The target was a HicA-like toxin.

Target sequence: MARVKKFDLVELDKDGWFSAKVSGKFRGLVEKTGRSNYTLHLGKRDVTNFKTKKALETWLTEKWA

Starting nanobody, numbered sequentially rather than by an antibody scheme: QVQLVESGGGLVQPRGSLRLSCAASGFVSSILMMSWYRQAPGKEREMVSTILLFTDYANYSDSVKGRFTISRDNAKNTVYLHMNSLKPEDTAVYYCNAAMEGGSPWGQGTQVTVSS

All structures and binding outcomes described here are predictions, unsupported by experimental measurement.

## Candidate 1: S35L, E101L, G103Y and S104D

In the starting nanobody, which served as the first reference, S35 in CDR1 was hydrogen-bonded to target K14. In CDR3, E101 lay against target V10 and S19, formed a hydrogen bond with S19 and made a salt bridge with K21. G103 grazed target D13, while S104 contacted that residue and bonded to its backbone.

With all four substituted, the candidate ranked lower and could not be placed reliably on the target. Leucine cannot reproduce the polar side-chain interactions, and D104 might have repelled target D13, but the individual effects could not be separated.

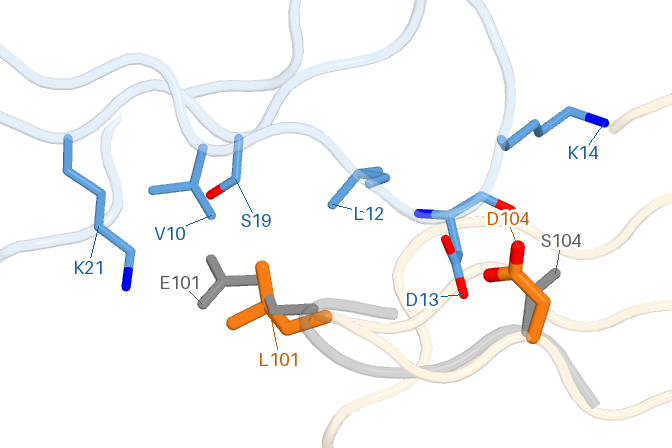
E101L and S104D laid onto the reference pose near target V10, D13, S19 and K21, with old side chains in gray, new ones in orange and target residues in blue. In every panel, a dashed line is a polar contact in that particular model; the discussion ignores those that don't recur across predictions.

## Candidate 2: L52T

Binder L52, in CDR2, rested against target W17, L29 and H41. Its replacement by threonine was predicted to be harmful. No dependable pose emerged, but a shorter, more polar side chain would probably cover this largely nonpolar patch less well.

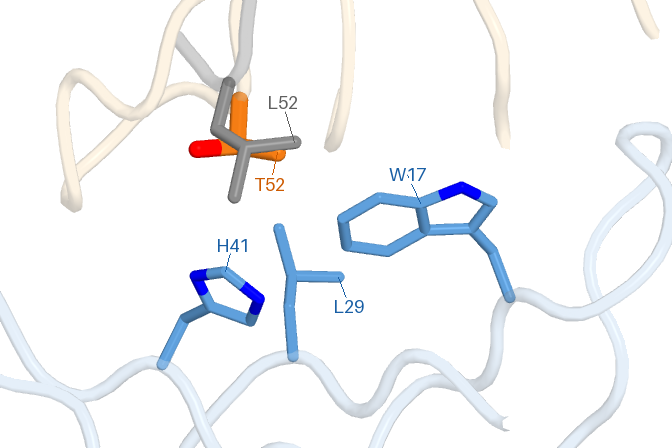
L52T beside target W17, L29 and H41.

## Candidate 3: A99V

The small CDR3 residue A99, which contacted target K14, was enlarged to valine. This candidate ranked higher and became the reference.

V99 packed against target L12. Elsewhere, binder M33 reached target L29, and binder T50 gained packing and a hydrogen bond with target K14. Contacts from binder F54 to target G28 and from binder E101 to target V10 were lost, as was the bond from S104 to the target D13 backbone. The added hydrophobic contact and accompanying adjustments plausibly outweighed these losses.

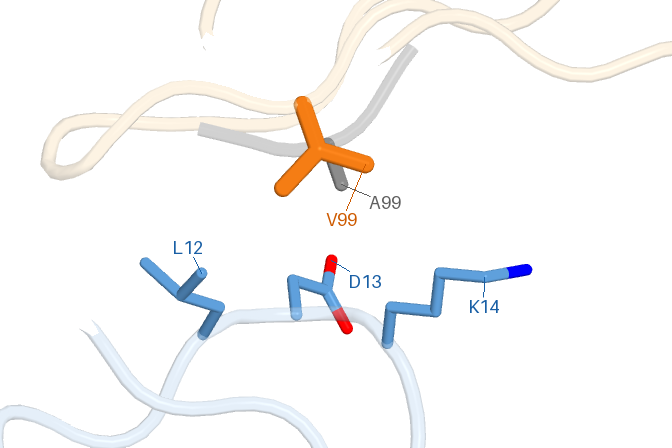
A99V beside target L12, D13 and K14.

## Candidate 4: D56G

D56 in CDR2 lay against target K44 and formed a salt bridge with it. When it was changed to glycine, predicted affinity decreased sharply, and the binding geometry became uncertain. In this particular sequence, the loop may have depended on the aspartate to hold its position, either through the charge pair or through a backbone less flexible than that of glycine.

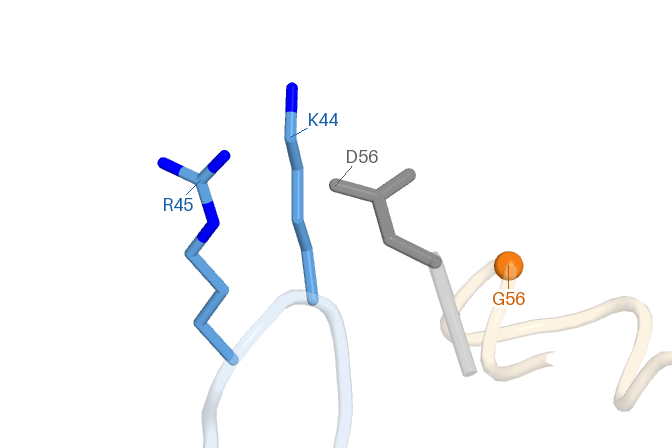
D56G laid onto the reference pose, with target K44 and R45.

## Candidate 5: L32V

In CDR1, L32 met a hydrophobic cluster formed by target L12, F26 and L29. Valine at this position made the nanobody much less likely to bind, by the model. There was no trustworthy pose to inspect, although valine, being shorter and branched nearer the backbone, may have lacked the reach to fill the site.

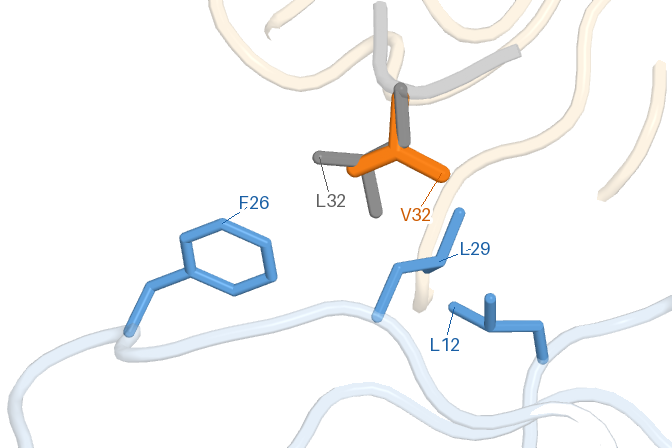
L32V facing target L12, F26 and L29.

## Candidate 6: L32F

The same leucine, with its contacts to target L12, F26 and L29, was next exchanged for phenylalanine. The candidate ranked below the reference, though the penalty was smaller than for valine.

F32 retained those partners, but binder T50 lost its packing and hydrogen bond with target K14. The bulkier ring may have shifted the neighbouring interface. Together, the two substitutions suggested that size and shape mattered here as well as hydrophobicity.

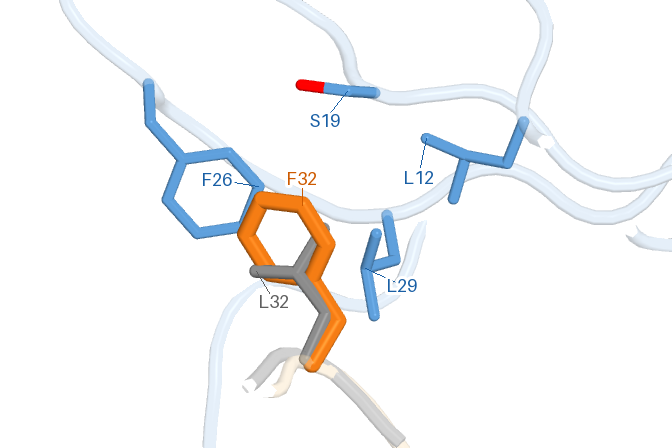
L32F among target L12, S19, F26 and L29.

## Candidate 7: S104I

In the reference, S104 of CDR3 touched target D13 and was hydrogen-bonded to it. Substitution with isoleucine was predicted to be very harmful. I104 lay against target D13 and K14, but without the hydrogen bond. A nonpolar group beside these charged residues probably hindered their solvation while offering no polar partner in return.

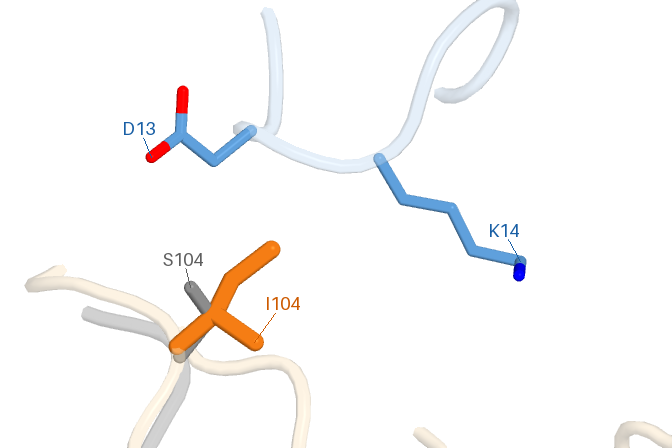
S104I next to target D13 and K14.

## Candidate 8: M33I, M34V, T55I and D56G

These substitutions spanned two loops. In CDR1, M33 contacted target K14, W17 and L29, whereas M34 had no persistent partner on the target. In CDR2, T55 met target G43, and D56 formed its salt bridge with target K44.

The combination ranked far lower and yielded no well-defined complex. D56G alone had been strongly unfavorable in the same reference and could have sufficed to explain the result, so little could be concluded about the other three.

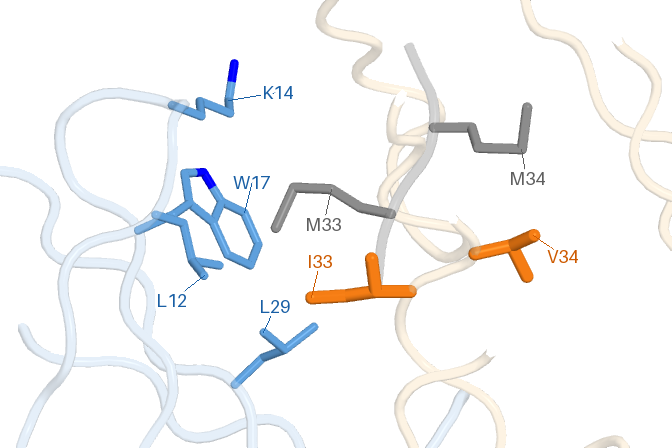
M33I and M34V, with target L12, K14, W17 and L29.

## Candidate 9: V28T, M33I, T55S and M100L

Binder V28 in CDR1 made no lasting contact with the target, and M100 in CDR3 only brushed target L12. M33 sat against target K14, W17 and L29, and T55 against target G43. Substituting all four increased predicted affinity, and the set was carried forward with A99V as the new reference.

I33 kept the partners of the methionine, T28 remained out of contact, and L100 stayed marginal. S55 now touched target K44 as well as G43, and binder D56 gained a main-chain hydrogen bond with the K44 backbone. Better seating of CDR2, or a less flexible hydrophobic side chain at position 33, might have contributed, but no single substitution could be credited.

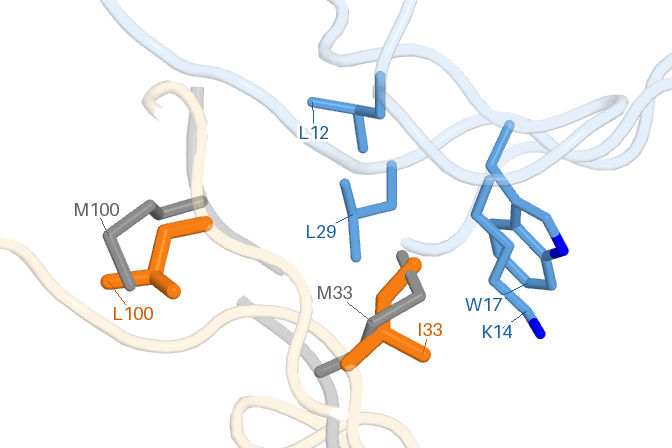
M33I and M100L near target L12, K14, W17 and L29.

## Candidate 10: L52S

Binder L52, still lying against target W17, L29 and H41, was replaced with serine. By the model, this candidate was less likely to bind.

S52 scarcely reached the patch, and the loop's contacts shifted. Binder S55 gained packing and a hydrogen bond with target H41, plus a backbone bond with target R45, while S55 and D56 lost contacts with target K44. These new bonds apparently did not compensate. As with threonine, the likely cost was the loss of hydrophobic cover at position 52.

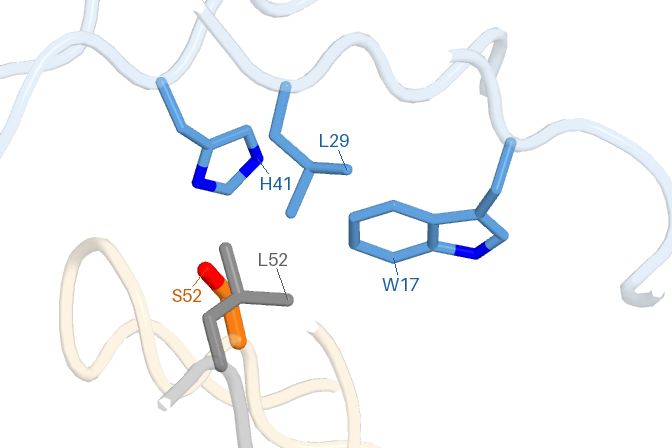
L52S opposite target W17, L29 and H41.

## Candidate 11: I33L, L52I, F54W and Y57M

Binder I33 and L52 shared target W17 and L29, and also touched K14 and H41, respectively. In CDR2, F54 spread across target F26, G28, L29, H41, L42 and G43, while Y57 contacted target W17 and H41 and was hydrogen-bonded to E31. Predicted affinity fell steeply when the four were substituted together.

L33, I52 and W54 all lacked contact with target L29, and M57 touched target V47 instead of the tyrosine's partners. W54 formed hydrogen bonds with the target backbone at H41, L42 and K44, but the S55 contact and D56 backbone bond to K44 disappeared. Uncovering L29 was a plausible cause, although it could not be distinguished from the loss of Y57.

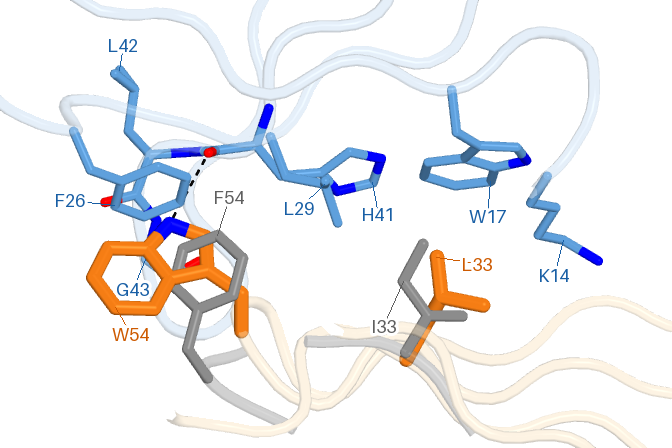
F54W and I33L, with target K14, W17, F26, L29, H41, L42 and G43.

## Candidate 12: I33A

I33 in CDR1, which contacted target K14, W17 and L29, was shortened to alanine. The candidate ranked far below the reference, and its position on the target was unresolved. Methionine and isoleucine had each spanned these residues, and a lone methyl group was presumably too small to do so.

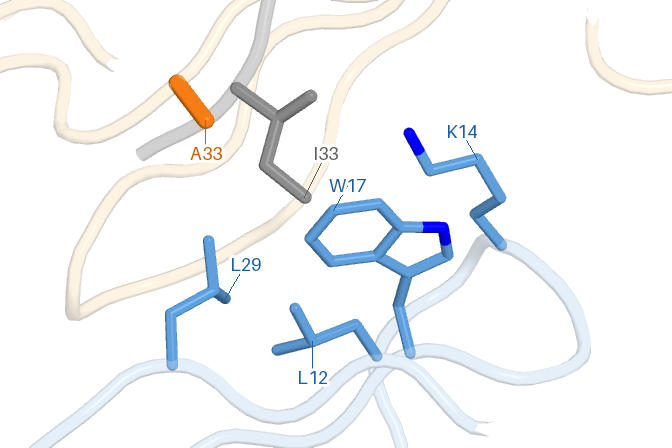
I33A beside target L12, K14, W17 and L29.

## Candidate 13: Y57K

Binder Y57 combined packing against target W17 and H41 with a hydrogen bond to target E31. Lysine in its place was predicted to be strongly harmful.

K57 made only glancing contact with H41 and formed no salt bridge with E31, despite their opposite charges. Binder S35 also lost its hydrogen bond to target K14, and target K44 lost its S55 contact and D56 backbone bond. The flat aromatic ring probably provided support that a flexible, charged chain could not.

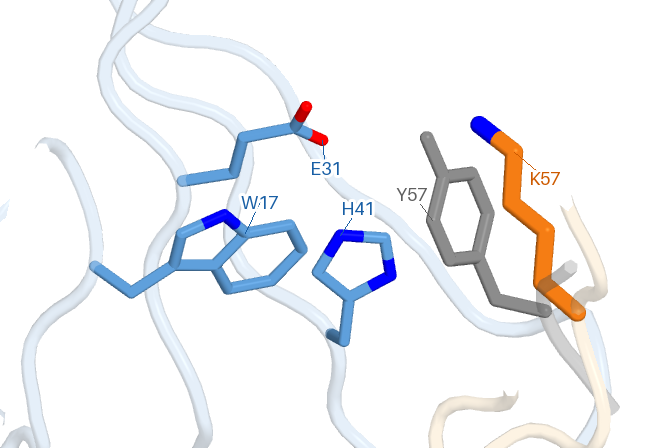
Y57K near target W17, E31 and H41.

## Candidate 14: F54N, D56Q, Y57Q and L100A

In the reference, F54 covered the target surface around F26, L29 and H41, and Y57 engaged target W17, E31 and H41. D56 lay against target K44 and R45, with a backbone bond to K44, while L100 skimmed target L12.

The model judged the substituted nanobody far less likely to bind and gave no reliable arrangement for the complex. Exchanging both aromatic rings for polar amides probably removed much of the CDR2 packing, though the other substitutions may also have contributed.

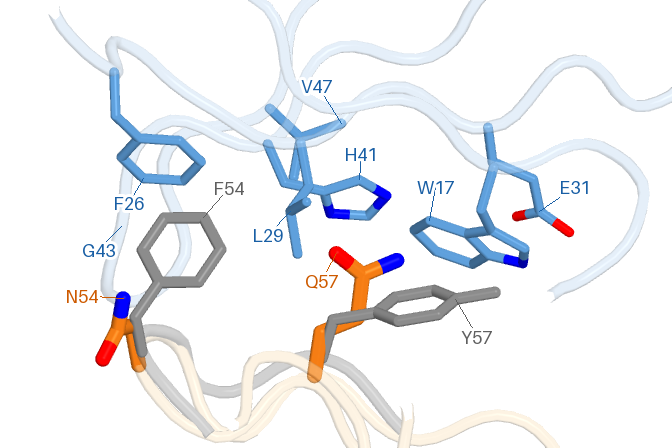
F54N and Y57Q laid onto the reference pose, with target W17, F26, L29, E31 and H41.

## Candidate 15: D56G

Glycine was introduced at position 56 again, now in the reference established by candidate 9. Here D56 contacted target K44 and R45 and shared a backbone hydrogen bond with K44, but made no salt bridge. The substitution was predicted to be helpful, and this candidate became the reference.

G56 retained only faint contact with K44. Binder S104 regained its bond to the target D13 backbone, whereas the S35 bond to target K14, the F54 contact with target G43 and the S55 contact with K44 were lost. These changes did not readily explain the gain. The contrast with candidate 4 suggested that the aspartate was easier to give up once it no longer formed a charge pair.

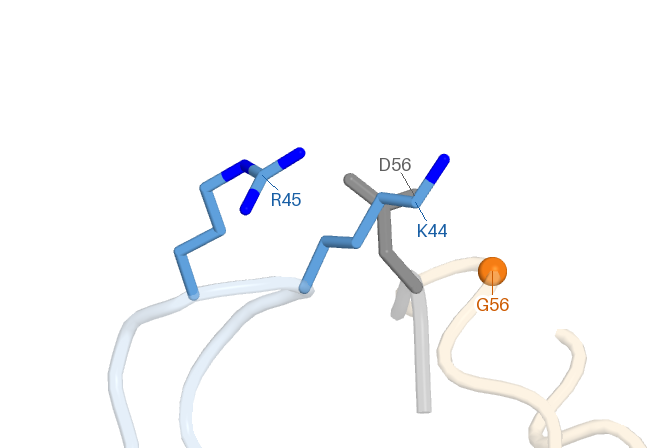
D56G next to target K44 and R45.

## Candidate 16: M34V

M34 in CDR1, which had no sustained contact with the target, was changed to valine. The substitution was predicted to be harmless but left the ranking about the same, and it was not retained. V34 also stayed out of contact. Binder S35 recovered its hydrogen bond to target K14 while S104 lost its bond to the target D13 backbone, changes that may have offset each other.

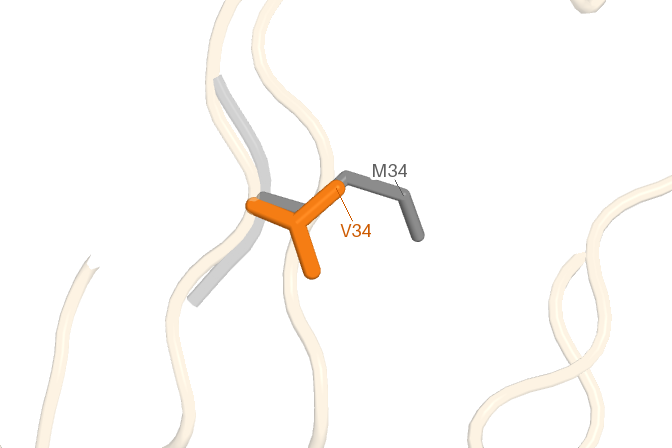
M34V, with no target residue close enough to be drawn.

## The final design and the target's preferences

Candidate 15 was the best design overall. It carried V28T, M33I, T55S, D56G, A99V and M100L and ranked far higher than the starting nanobody, with an interface predicted at moderate confidence.

Final sequence: QVQLVESGGGLVQPRGSLRLSCAASGFTSSILIMSWYRQAPGKEREMVSTILLFSGYANYSDSVKGRFTISRDNAKNTVYLHMNSLKPEDTAVYYCNAVLEGGSPWGQGTQVTVSS

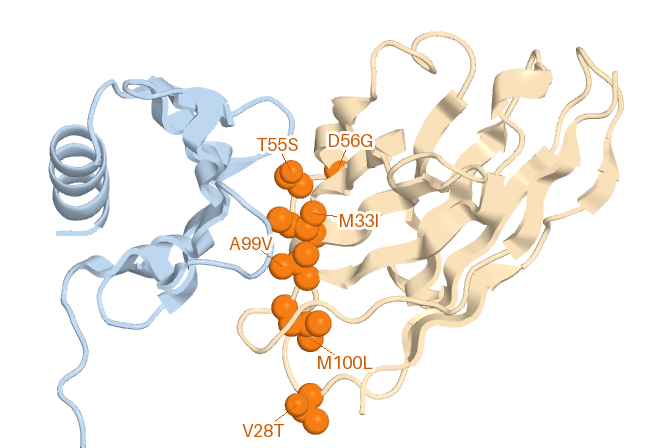
The final complex, with the target in pale blue, the binder in pale orange and side chains that differ from the start as orange spheres.

The predictions favored close hydrophobic coverage of the target surface formed by L12, W17, F26, L29 and H41. On the binder, this meant leucine at positions 32 and 52, a substantial nonpolar residue such as isoleucine at 33, valine rather than alanine at 99, and the aromatic rings of F54 and Y57, although F54 was never varied alone. Around this core, the preferred design paired binder Y37 with target K14, E101 with target S19 and K21, and S104 with target D13. Of these polar residues, only S104 was tested individually.

The predictions argued against shrinking the core side chains, making them polar or charged, enlarging L32 to phenylalanine, or placing a bulky hydrophobic residue at 104. The preference at binder position 56 depended on context, with glycine favored only in a sequence where the aspartate no longer formed a salt bridge with target K44.